Designing a minibinder against a Luteimonas NUDIX hydrolase

The target is a NUDIX hydrolase from Luteimonas.

Target sequence: MAKPTVAGPPVVNERGERLLAFHAAHASPPPRPADFALVLASRGSQVLLVRNARRGLWELPGGWIEPGEAAEHCALRELHEESGYRATALRALGWIGIAGTATGNGAPSTGAIFAARIDGEHAFLAGDEISDAALWLPAALPPDTSAIDAWLVARLAMPE

Starting binder sequence: MSKFLKIKLKSTDPEDRAIEEDLLELFEEKYEEVEKMSPNDPKFEEKRQVLEDYLDYLEYVVEDKEDVKELFKEVDELKNRRK

The predicted pose of the binder on its target:
């Protein structure tokens, strides 16, 4: 459906966070060190999402980078912690800027985005933070997918 | 600040341009918020630093990076107004 988007509609998730910037990795380095990492993990034509236990929304695997941790290491760690999968290769896809967190001083945060392929089998274990992990076709994501994550999948995983 | 209206953004892709325009608009809103604060407000320096964080993003989307260098100077000068 058409929306009143002529002035550039914001992509806003359920927490009120707003997408401020996106740049492909080969175009430029991030403007600031990344605060978090996200993984577009795929098997064949499907992408992996995890379901946040508290919010009940499907999201890309990822999380905050720990002090001294490289963004790539964070991406692999979070992928494994949240879904049980390990990746065989990572490729930098780009970075995003996000503003409007419910807490804090209004400062933007920078996310590093990686592509990964997931191989092999291993068990997913639901926990306090993540209640499910599943593969989805990018064109048919669950309707309760977080808006920024869905935007990223559409932008980065869809053909064309 | 009418000078913000003259900043030229790089992208020709409509979706990218919309994100860049939203970023600039948000920076302008936050700049005006800080501009109205007393420099003696305990949160002033924190919020002024947030403006610089936004300028880091703007630097990557403007046609002329000198425009952003001027904005960094203006944000720094907010410390000194109405002594």
């Amino acid at each position: 459906m058409a929306k009143p988007t002529v002035a550039g509609p914001p992509v806003v998730n359920e927490r009120g966070e707003r997408l401020l910037a996106f740049h492909a990795a080969h175009a430029s380095p991030p403007p600031r060190p990344a605060d978090f990492a996200l993984v577009l993990a795929s098997r064949g034509s499907q992408v992996l999402l995890v379901r946040n236990a508290r919010r009940g929304l499907w999201e890309l695997p990822g999380g905050w980078i720990e002090p001294g941790e490289a963004a790539e290491h964070c991406a692999l760690r979070e992928l494994h912690e949240e879904s049980g999968y390990r990746a065989t290769a990572l490729r930098a896809l780009g970075w995003i800027g996000i503003a409007g967190t419910a807490t804090g001083n209004g400062a933007p945060s920078t996310g590093a985005i990686f592509a990964a392929r997931i191989d092999g089998e291993h068990a997913f274990l639901a926990g306090d933070e993540i209640s499910d992990a599943a593969l989805w076709l990018p064109a048919a994501l669950p309707p309760d997918t977080s808006a920024i994550d869905a935007w990223l999948v559409a932008r980065l995983a869809m053909p064309e | 600040m009418s000078k913000f209206l003259k900043i030229k953004l790089k992208s020709t892709d409509p979706e990218d341009r919309a994100i860049e325009e939203d970023l600039l608009e948000l920076f302008e809103e936050k700049y005006e918020e800080v501009e109205k604060m007393s420099p003696n407000d305990p949160k002033f320096e924190e919020k002024r630093q947030v403006l610089e964080d936004y300028l880091d993003y703007l630097e990557y989307v403007v046609e002329d990076k000198e425009d952003v260098k001027e904005l960094f100077k203006e944000v720094d000068e907010l410390k000194n107004r109405r002594k």

None of these binders has been made or tested, and all structures and binding effects are computed predictions.

Step 1. The first substitution is D to N at position 16, in the binder's second helix, where the aspartate forms a salt bridge with target R155. Predicted binding is essentially unchanged, and the starting design remains the parent. The asparagine hydrogen-bonds to the same arginine, which suggests that a neutral polar partner can stand in for the charge.

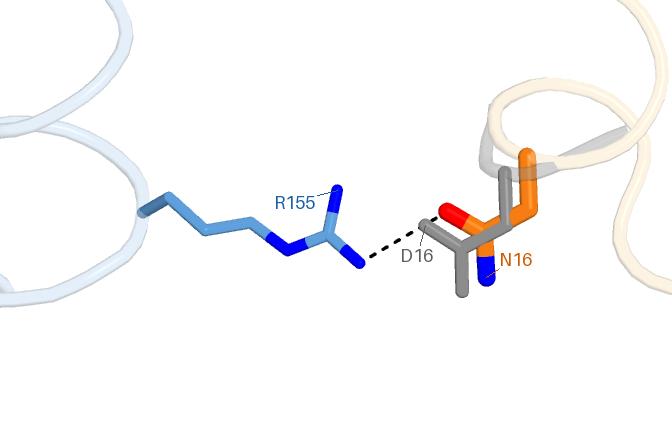
D to N at position 16 beside target R155, with the old side chain gray, the new one orange and target residues blue. Here and below, any dashes link polar atoms that lie close in one sampled model; only those that persist from model to model count as bonds in the text.

Step 2. Two substitutions come together: D to M at position 53 and E to K at position 70. Binder D53, in the third helix, lies against target R32 and P108 and forms a salt bridge with the arginine; E70, in the fourth, has no lasting target contact. Predicted binding is improved, and this variant becomes the parent. The methionine gives up the salt bridge but touches R32, P108 and now A107, while K70 stays off the interface. Added nonpolar contact is a plausible cause, though the two changes are not separated.

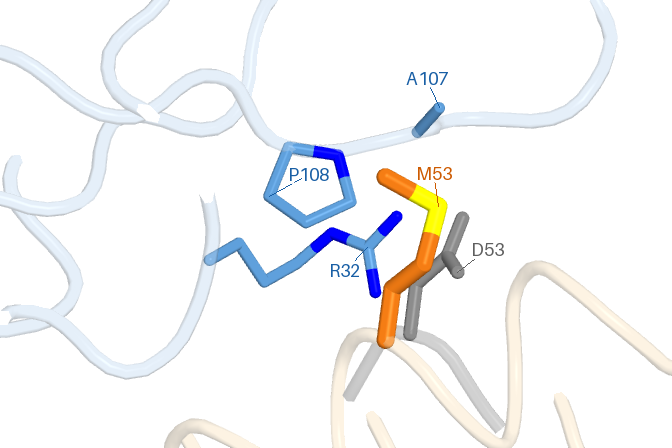
D to M at position 53, with target R32, A107 and P108.

Step 3. Next is D to N at position 56, a third-helix residue that rests on target R32 and pairs with its charge. The variant scores below the parent and is set aside. The asparagine leaves R32 and only grazes P31, while binder I19 and V50 lose contact with target L20 and N105. The cost may lie in these wider shifts as well as in the missing salt bridge.

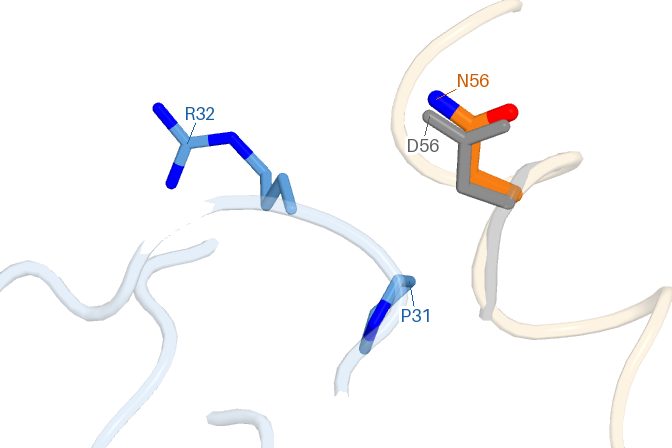
D to N at position 56, with target P31 and R32.

Step 4. The second helix receives L to V at position 26 and E to I at position 28. Binder L26 only brushes target R18 and L20, and E28 makes no steady contact. With predicted binding improved, both substitutions are carried forward. The valine settles against L20, whereas I28 still has no stable partner. A shorter nonpolar side chain may fit better at 26, but an indirect contribution from I28 cannot be excluded.

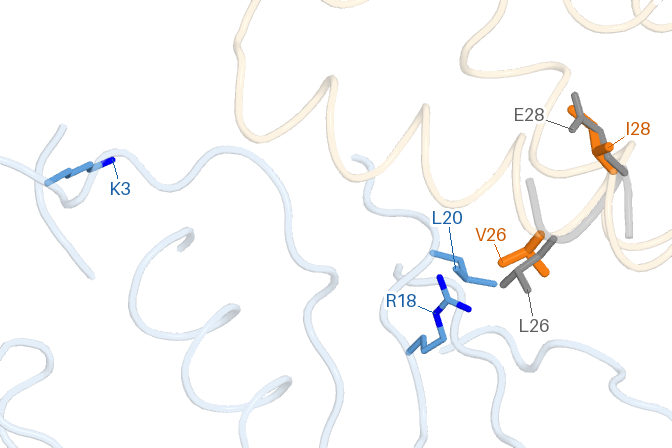
L to V at position 26 and E to I at position 28, with target K3, R18 and L20.

Step 5. The substitution is L to A at position 23, a second-helix leucine in contact with target L20. Predicted binding is reduced, so the leucine stays. Alanine still reaches L20, and binder Y57 now touches it too, but a lone methyl group probably covers this hydrophobic residue less well.

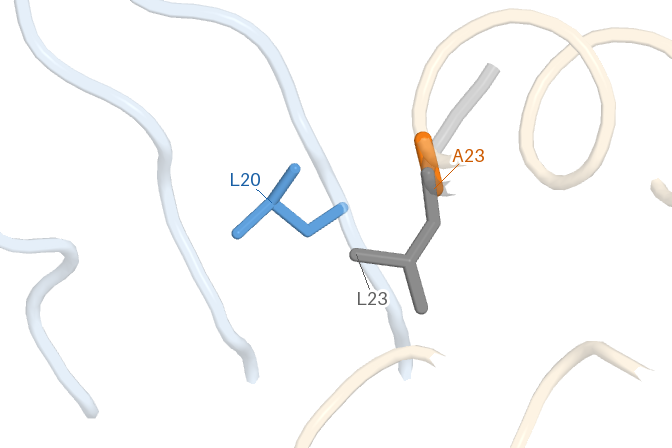
L to A at position 23, with target L20.

Step 6. This step pairs K to R at position 30 with M to I at position 53. Binder K30, in the second helix, touches target G106, and M53 lies against R32 and P108. The pair scores below the parent and is dropped. R30 finds no steady contact, I53 keeps both of the methionine's partners, and binder D56 no longer rests on R32. Either the lost G106 contact or isoleucine's stiffer, branched shape could be responsible.

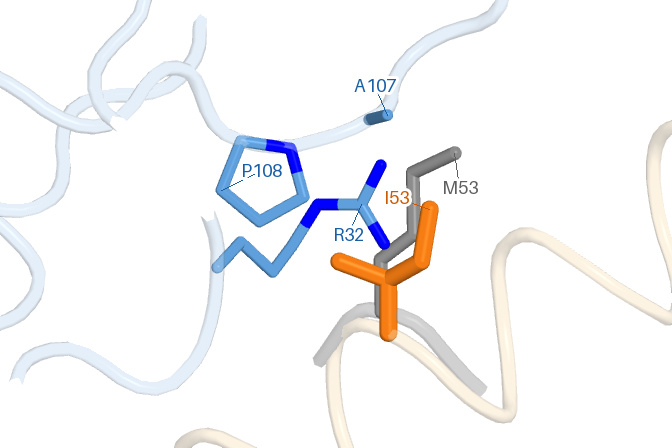
M to I at position 53, with target R32, A107 and P108.

Step 7. The substitution V to D at position 26 places a charge where the valine meets target L20. The variant scores about level with the parent, which is retained. The aspartate forms a salt bridge with target R18 instead, and binder E46 and Y54 lose their hydrogen bonds to N105 and G106. The gains and losses appear to cancel.

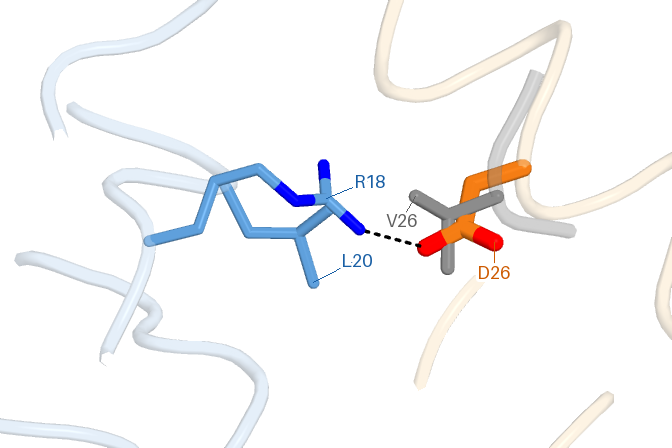
V to D at position 26, with target R18 and L20.

Step 8. The third helix takes V to E at position 50 and Y to L at position 57. Binder V50 touches target N105 and A107. Y57 lies against P31, W95, G97 and P108, and hydrogen-bonds to T110 and the backbone of S109. Predicted binding is about the same, and neither change is kept. E50 meets G106 and A107, while L57 retains P31, W95 and P108 without the hydrogen bonds. Nonpolar contact may be what matters most at 57, although E50 could be masking a loss.

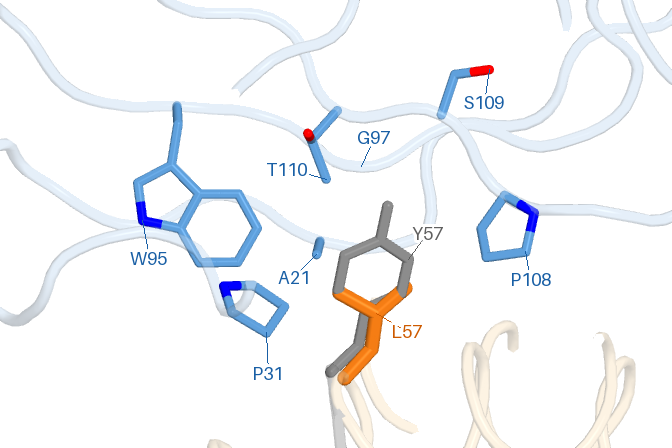
Y to L at position 57, with target residues including P31, W95, P108 and T110.

Step 9. Here the substitutions are L to I at position 23 and V to F at position 26, two binder residues that both contact target L20. Predicted binding is sharply reduced, and the parent stands. I23 remains on L20, but F26 lies against R18 and A99. Further along the helix, binder I19 loses L20 and E15 loses W151. The bulky ring may displace the helix, though the altered branching at 23 could also contribute.

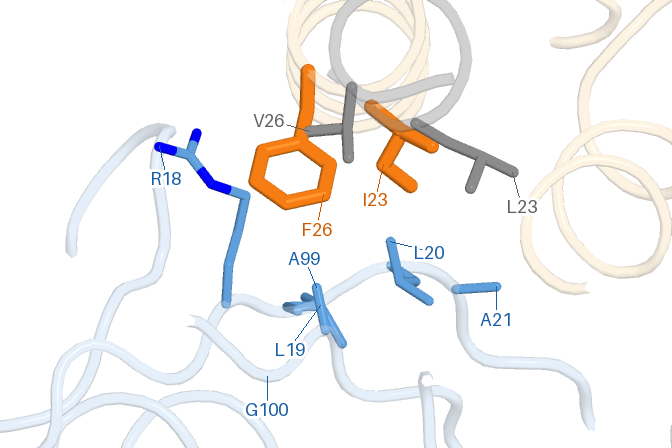
V to F at position 26 and L to I at position 23, with target residues including R18, L20 and A99.

Step 10. Two third-helix residues change, Y to R at position 57 and Y to R at position 60. Binder Y57 occupies the patch around target P31, W95 and P108; Y60 touches H23, P31 and W95 and hydrogen-bonds to the backbone of P29. The variant scores far below the parent and is discarded. No reliable bound arrangement is predicted, so new contacts cannot be assigned. Two positive charges are probably a poor match for a largely nonpolar surface beside target R32.

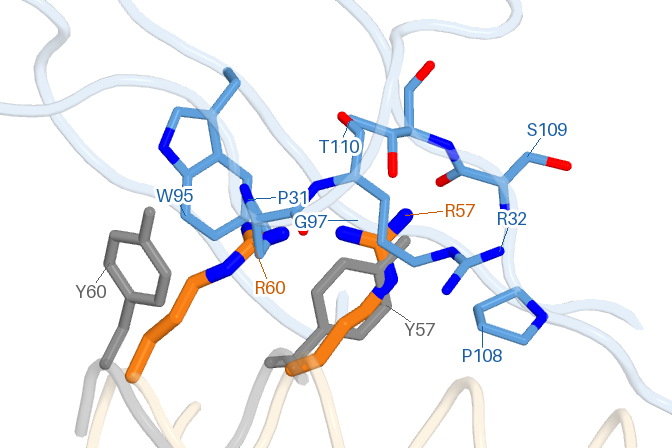
Y to R at positions 57 and 60, laid onto the parent's pose, with target residues including P31, R32, W95 and P108.

Step 11. This step combines D to E at position 16 with Y to T at position 54. Binder D16 pairs with target R155, while Y54, in the third helix, touches L20 and P108 and hydrogen-bonds to the backbone of G106. Predicted binding is reduced, and both are left behind. E16 preserves the salt bridge, but T54 makes no steady contact, and binder E15 loses W151. Removal of the ring spanning L20 and P108 is the likelier cause, though it is not tested alone.

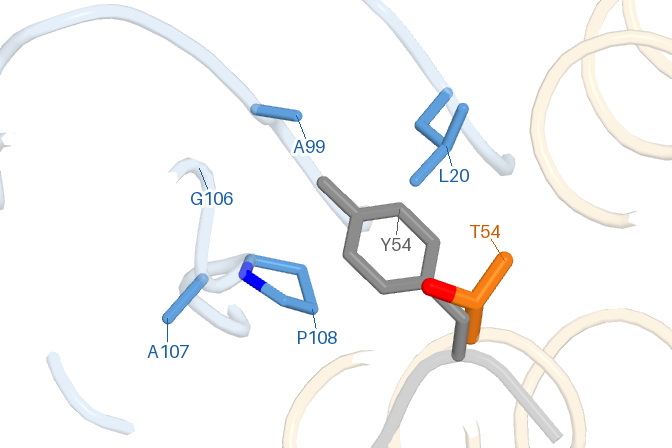
Y to T at position 54, with target L20, A99, G106, A107 and P108.

Step 12. The substitutions are Y to L at position 54 and Y to V at position 57. Between them, these binder tyrosines cover target L20, P31, W95, G97 and P108 and hydrogen-bond to G106, S109 and T110. Predicted binding is greatly reduced, leaving the parent in place. The variant has no dependable modelled position on the target. Both replacements are hydrophobic, so the pair may simply be too small to fill the space.

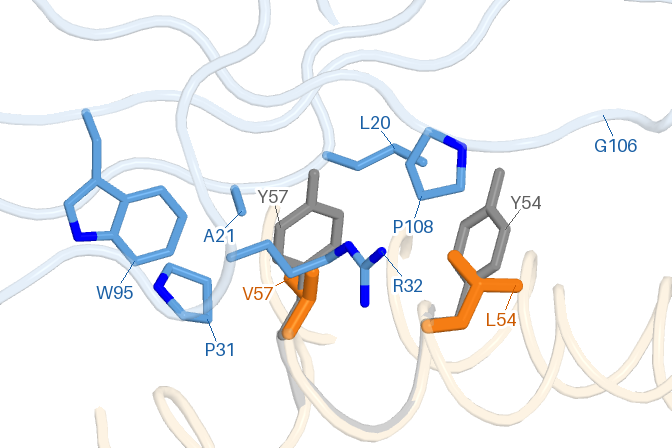
Y to L at position 54 and Y to V at position 57, laid onto the parent's pose, with target residues including L20, P31, W95 and P108.

Step 13. A single substitution, M to E at position 53, replaces the side chain lying against target R32 and P108. It scores below the parent, and methionine is kept. The glutamate touches both residues and adds a salt bridge to R32. That bond apparently does not repay the cost of stripping water from a charge beside a proline, which supports a nonpolar explanation for step 2.

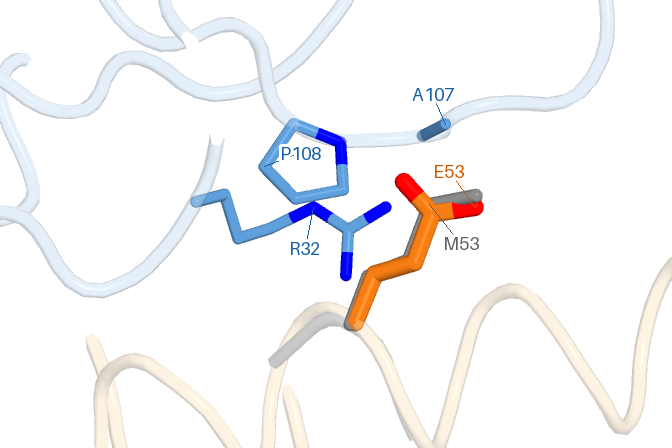
M to E at position 53, with target R32, A107 and P108.

Step 14. Two side chains are shortened by a carbon: I to V at position 19 and E to D at position 46. Binder I19, in the second helix, spans target L20 and W151; E46, in the third, hydrogen-bonds to N105. Predicted binding is much reduced, and neither is adopted. V19 touches L19, L20 and A21 but misses W151, which binder E15 also loses, and D46 hardly reaches N105. Since the N105 hydrogen bond disappears at no net cost in steps 7 and 8, uncovering W151 may be the larger problem.

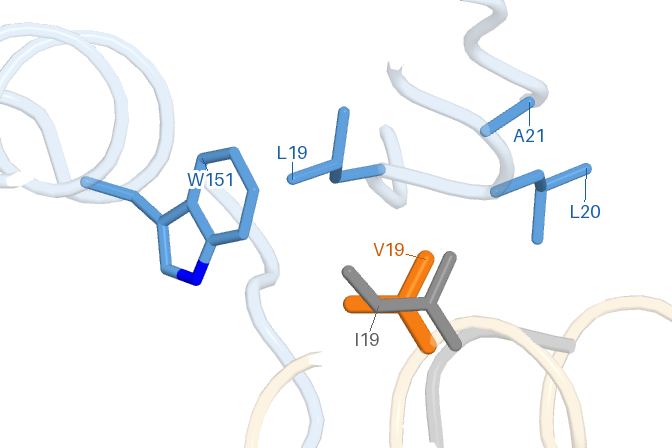
I to V at position 19, with target L19, L20, A21 and W151.

Step 15. The substitution is D to T at position 22, where the second-helix aspartate forms a salt bridge with target R18 and touches L20. The variant scores above the parent and replaces it. The threonine rests against R18, and new contacts appear nearby: binder R17 meets target A7, A18 meets G8, and P14 makes a backbone hydrogen bond with G8. A small neutral residue may let this target loop settle against the helix. Binder D56 loses its salt bridge to R32, so that pairing seems dispensable here.

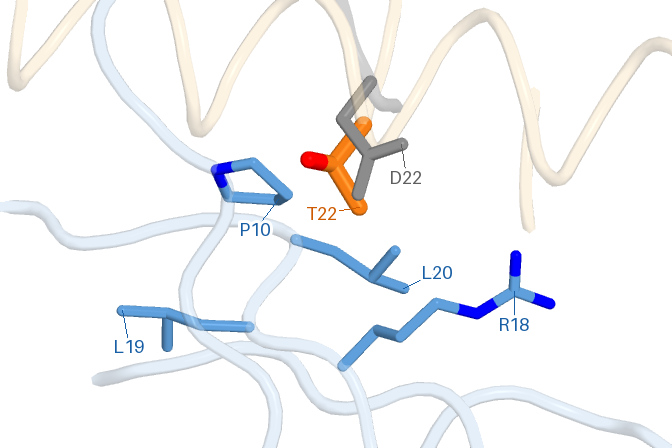
D to T at position 22, with target P10, R18, L19 and L20.

Step 16. The substitution Y to F at position 57 removes a hydroxyl group. The tyrosine now touches target A21, P31, W95, G97 and P108 and hydrogen-bonds to S109 and T110. Predicted binding is practically unaltered, so tyrosine remains. Phenylalanine keeps the same packing without the hydrogen bonds, implying that the ring provides most of the benefit.

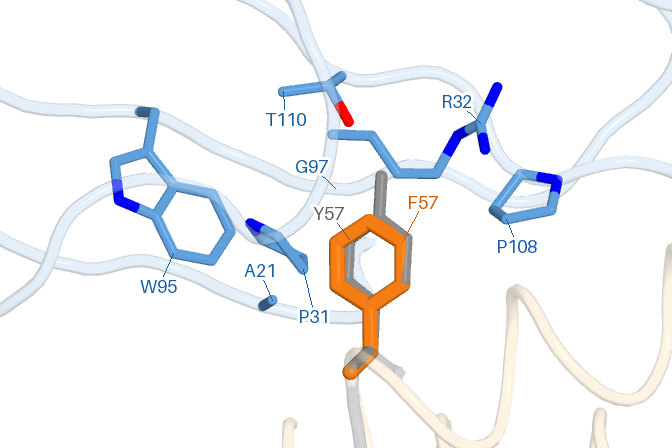
Y to F at position 57, with target residues including A21, P31, W95, P108 and T110.

Step 17. This step joins D to L at position 13 with T to W at position 22. Binder D13, in a loop, barely reaches target T5, and T22 rests on R18. The pair scores far below the parent and is not kept. L13 has no steady contact, and W22 touches P10 and R18, but binder P14 loses its bond to G8 and R17 leaves T5 and A7. The large indole may push the target loop away, although the change at 13 could share responsibility.

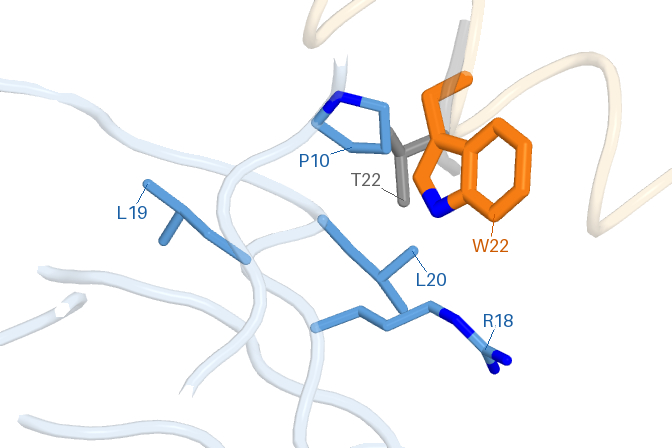
T to W at position 22, with target P10, R18, L19 and L20.

The best design is the variant from step 15, with predicted binding greatly improved over the start and a confidently modelled interface. It carries T22, V26, I28, M53 and K70.

Final binder sequence: MSKFLKIKLKSTDPEDRAIEETLLEVFIEKYEEVEKMSPNDPKFEEKRQVLEMYLDYLEYVVEDKEDVKKLFKEVDELKNRRK

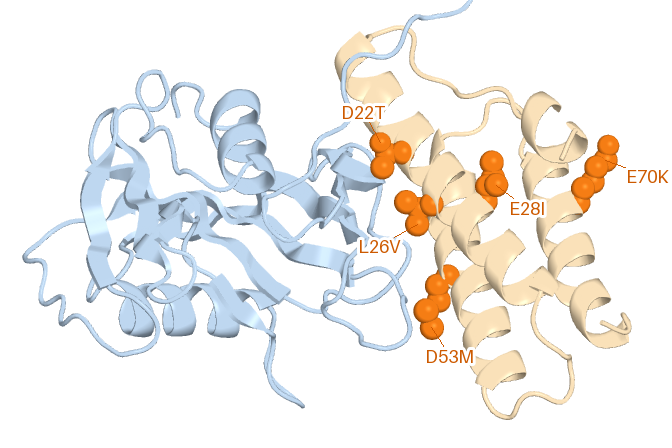
The final complex, with the target pale blue, the binder pale orange and side chains that differ from the start shown as orange spheres.

Against this target, the predictions favor two helices presenting well-fitted nonpolar side chains. On the binder's third helix, they favor large rings at 54, 57 and 60 to cover target L20, P31, W95 and P108. Phenylalanine serves as well as tyrosine at 57, and leucine is tolerated there alongside E50. Methionine is preferred to an acid at 53, beside R32 and P108.

On the second helix, the predictions favor I19 spanning target L20 and W151, E15 against W151, L23 on L20, and compact side chains at 22 and 26, with threonine preferred to aspartate at 22. Either aspartate or asparagine suits position 16, opposite R155.

The changes to avoid, several of them seen only in pairs, are bulky rings at 22 or 26, shortening at 19, 23 or 54, arginines at 57 and 60, and asparagine at 56. A salt bridge to target R18 or R32 is not in itself a predicted gain, particularly when it displaces nonpolar contact.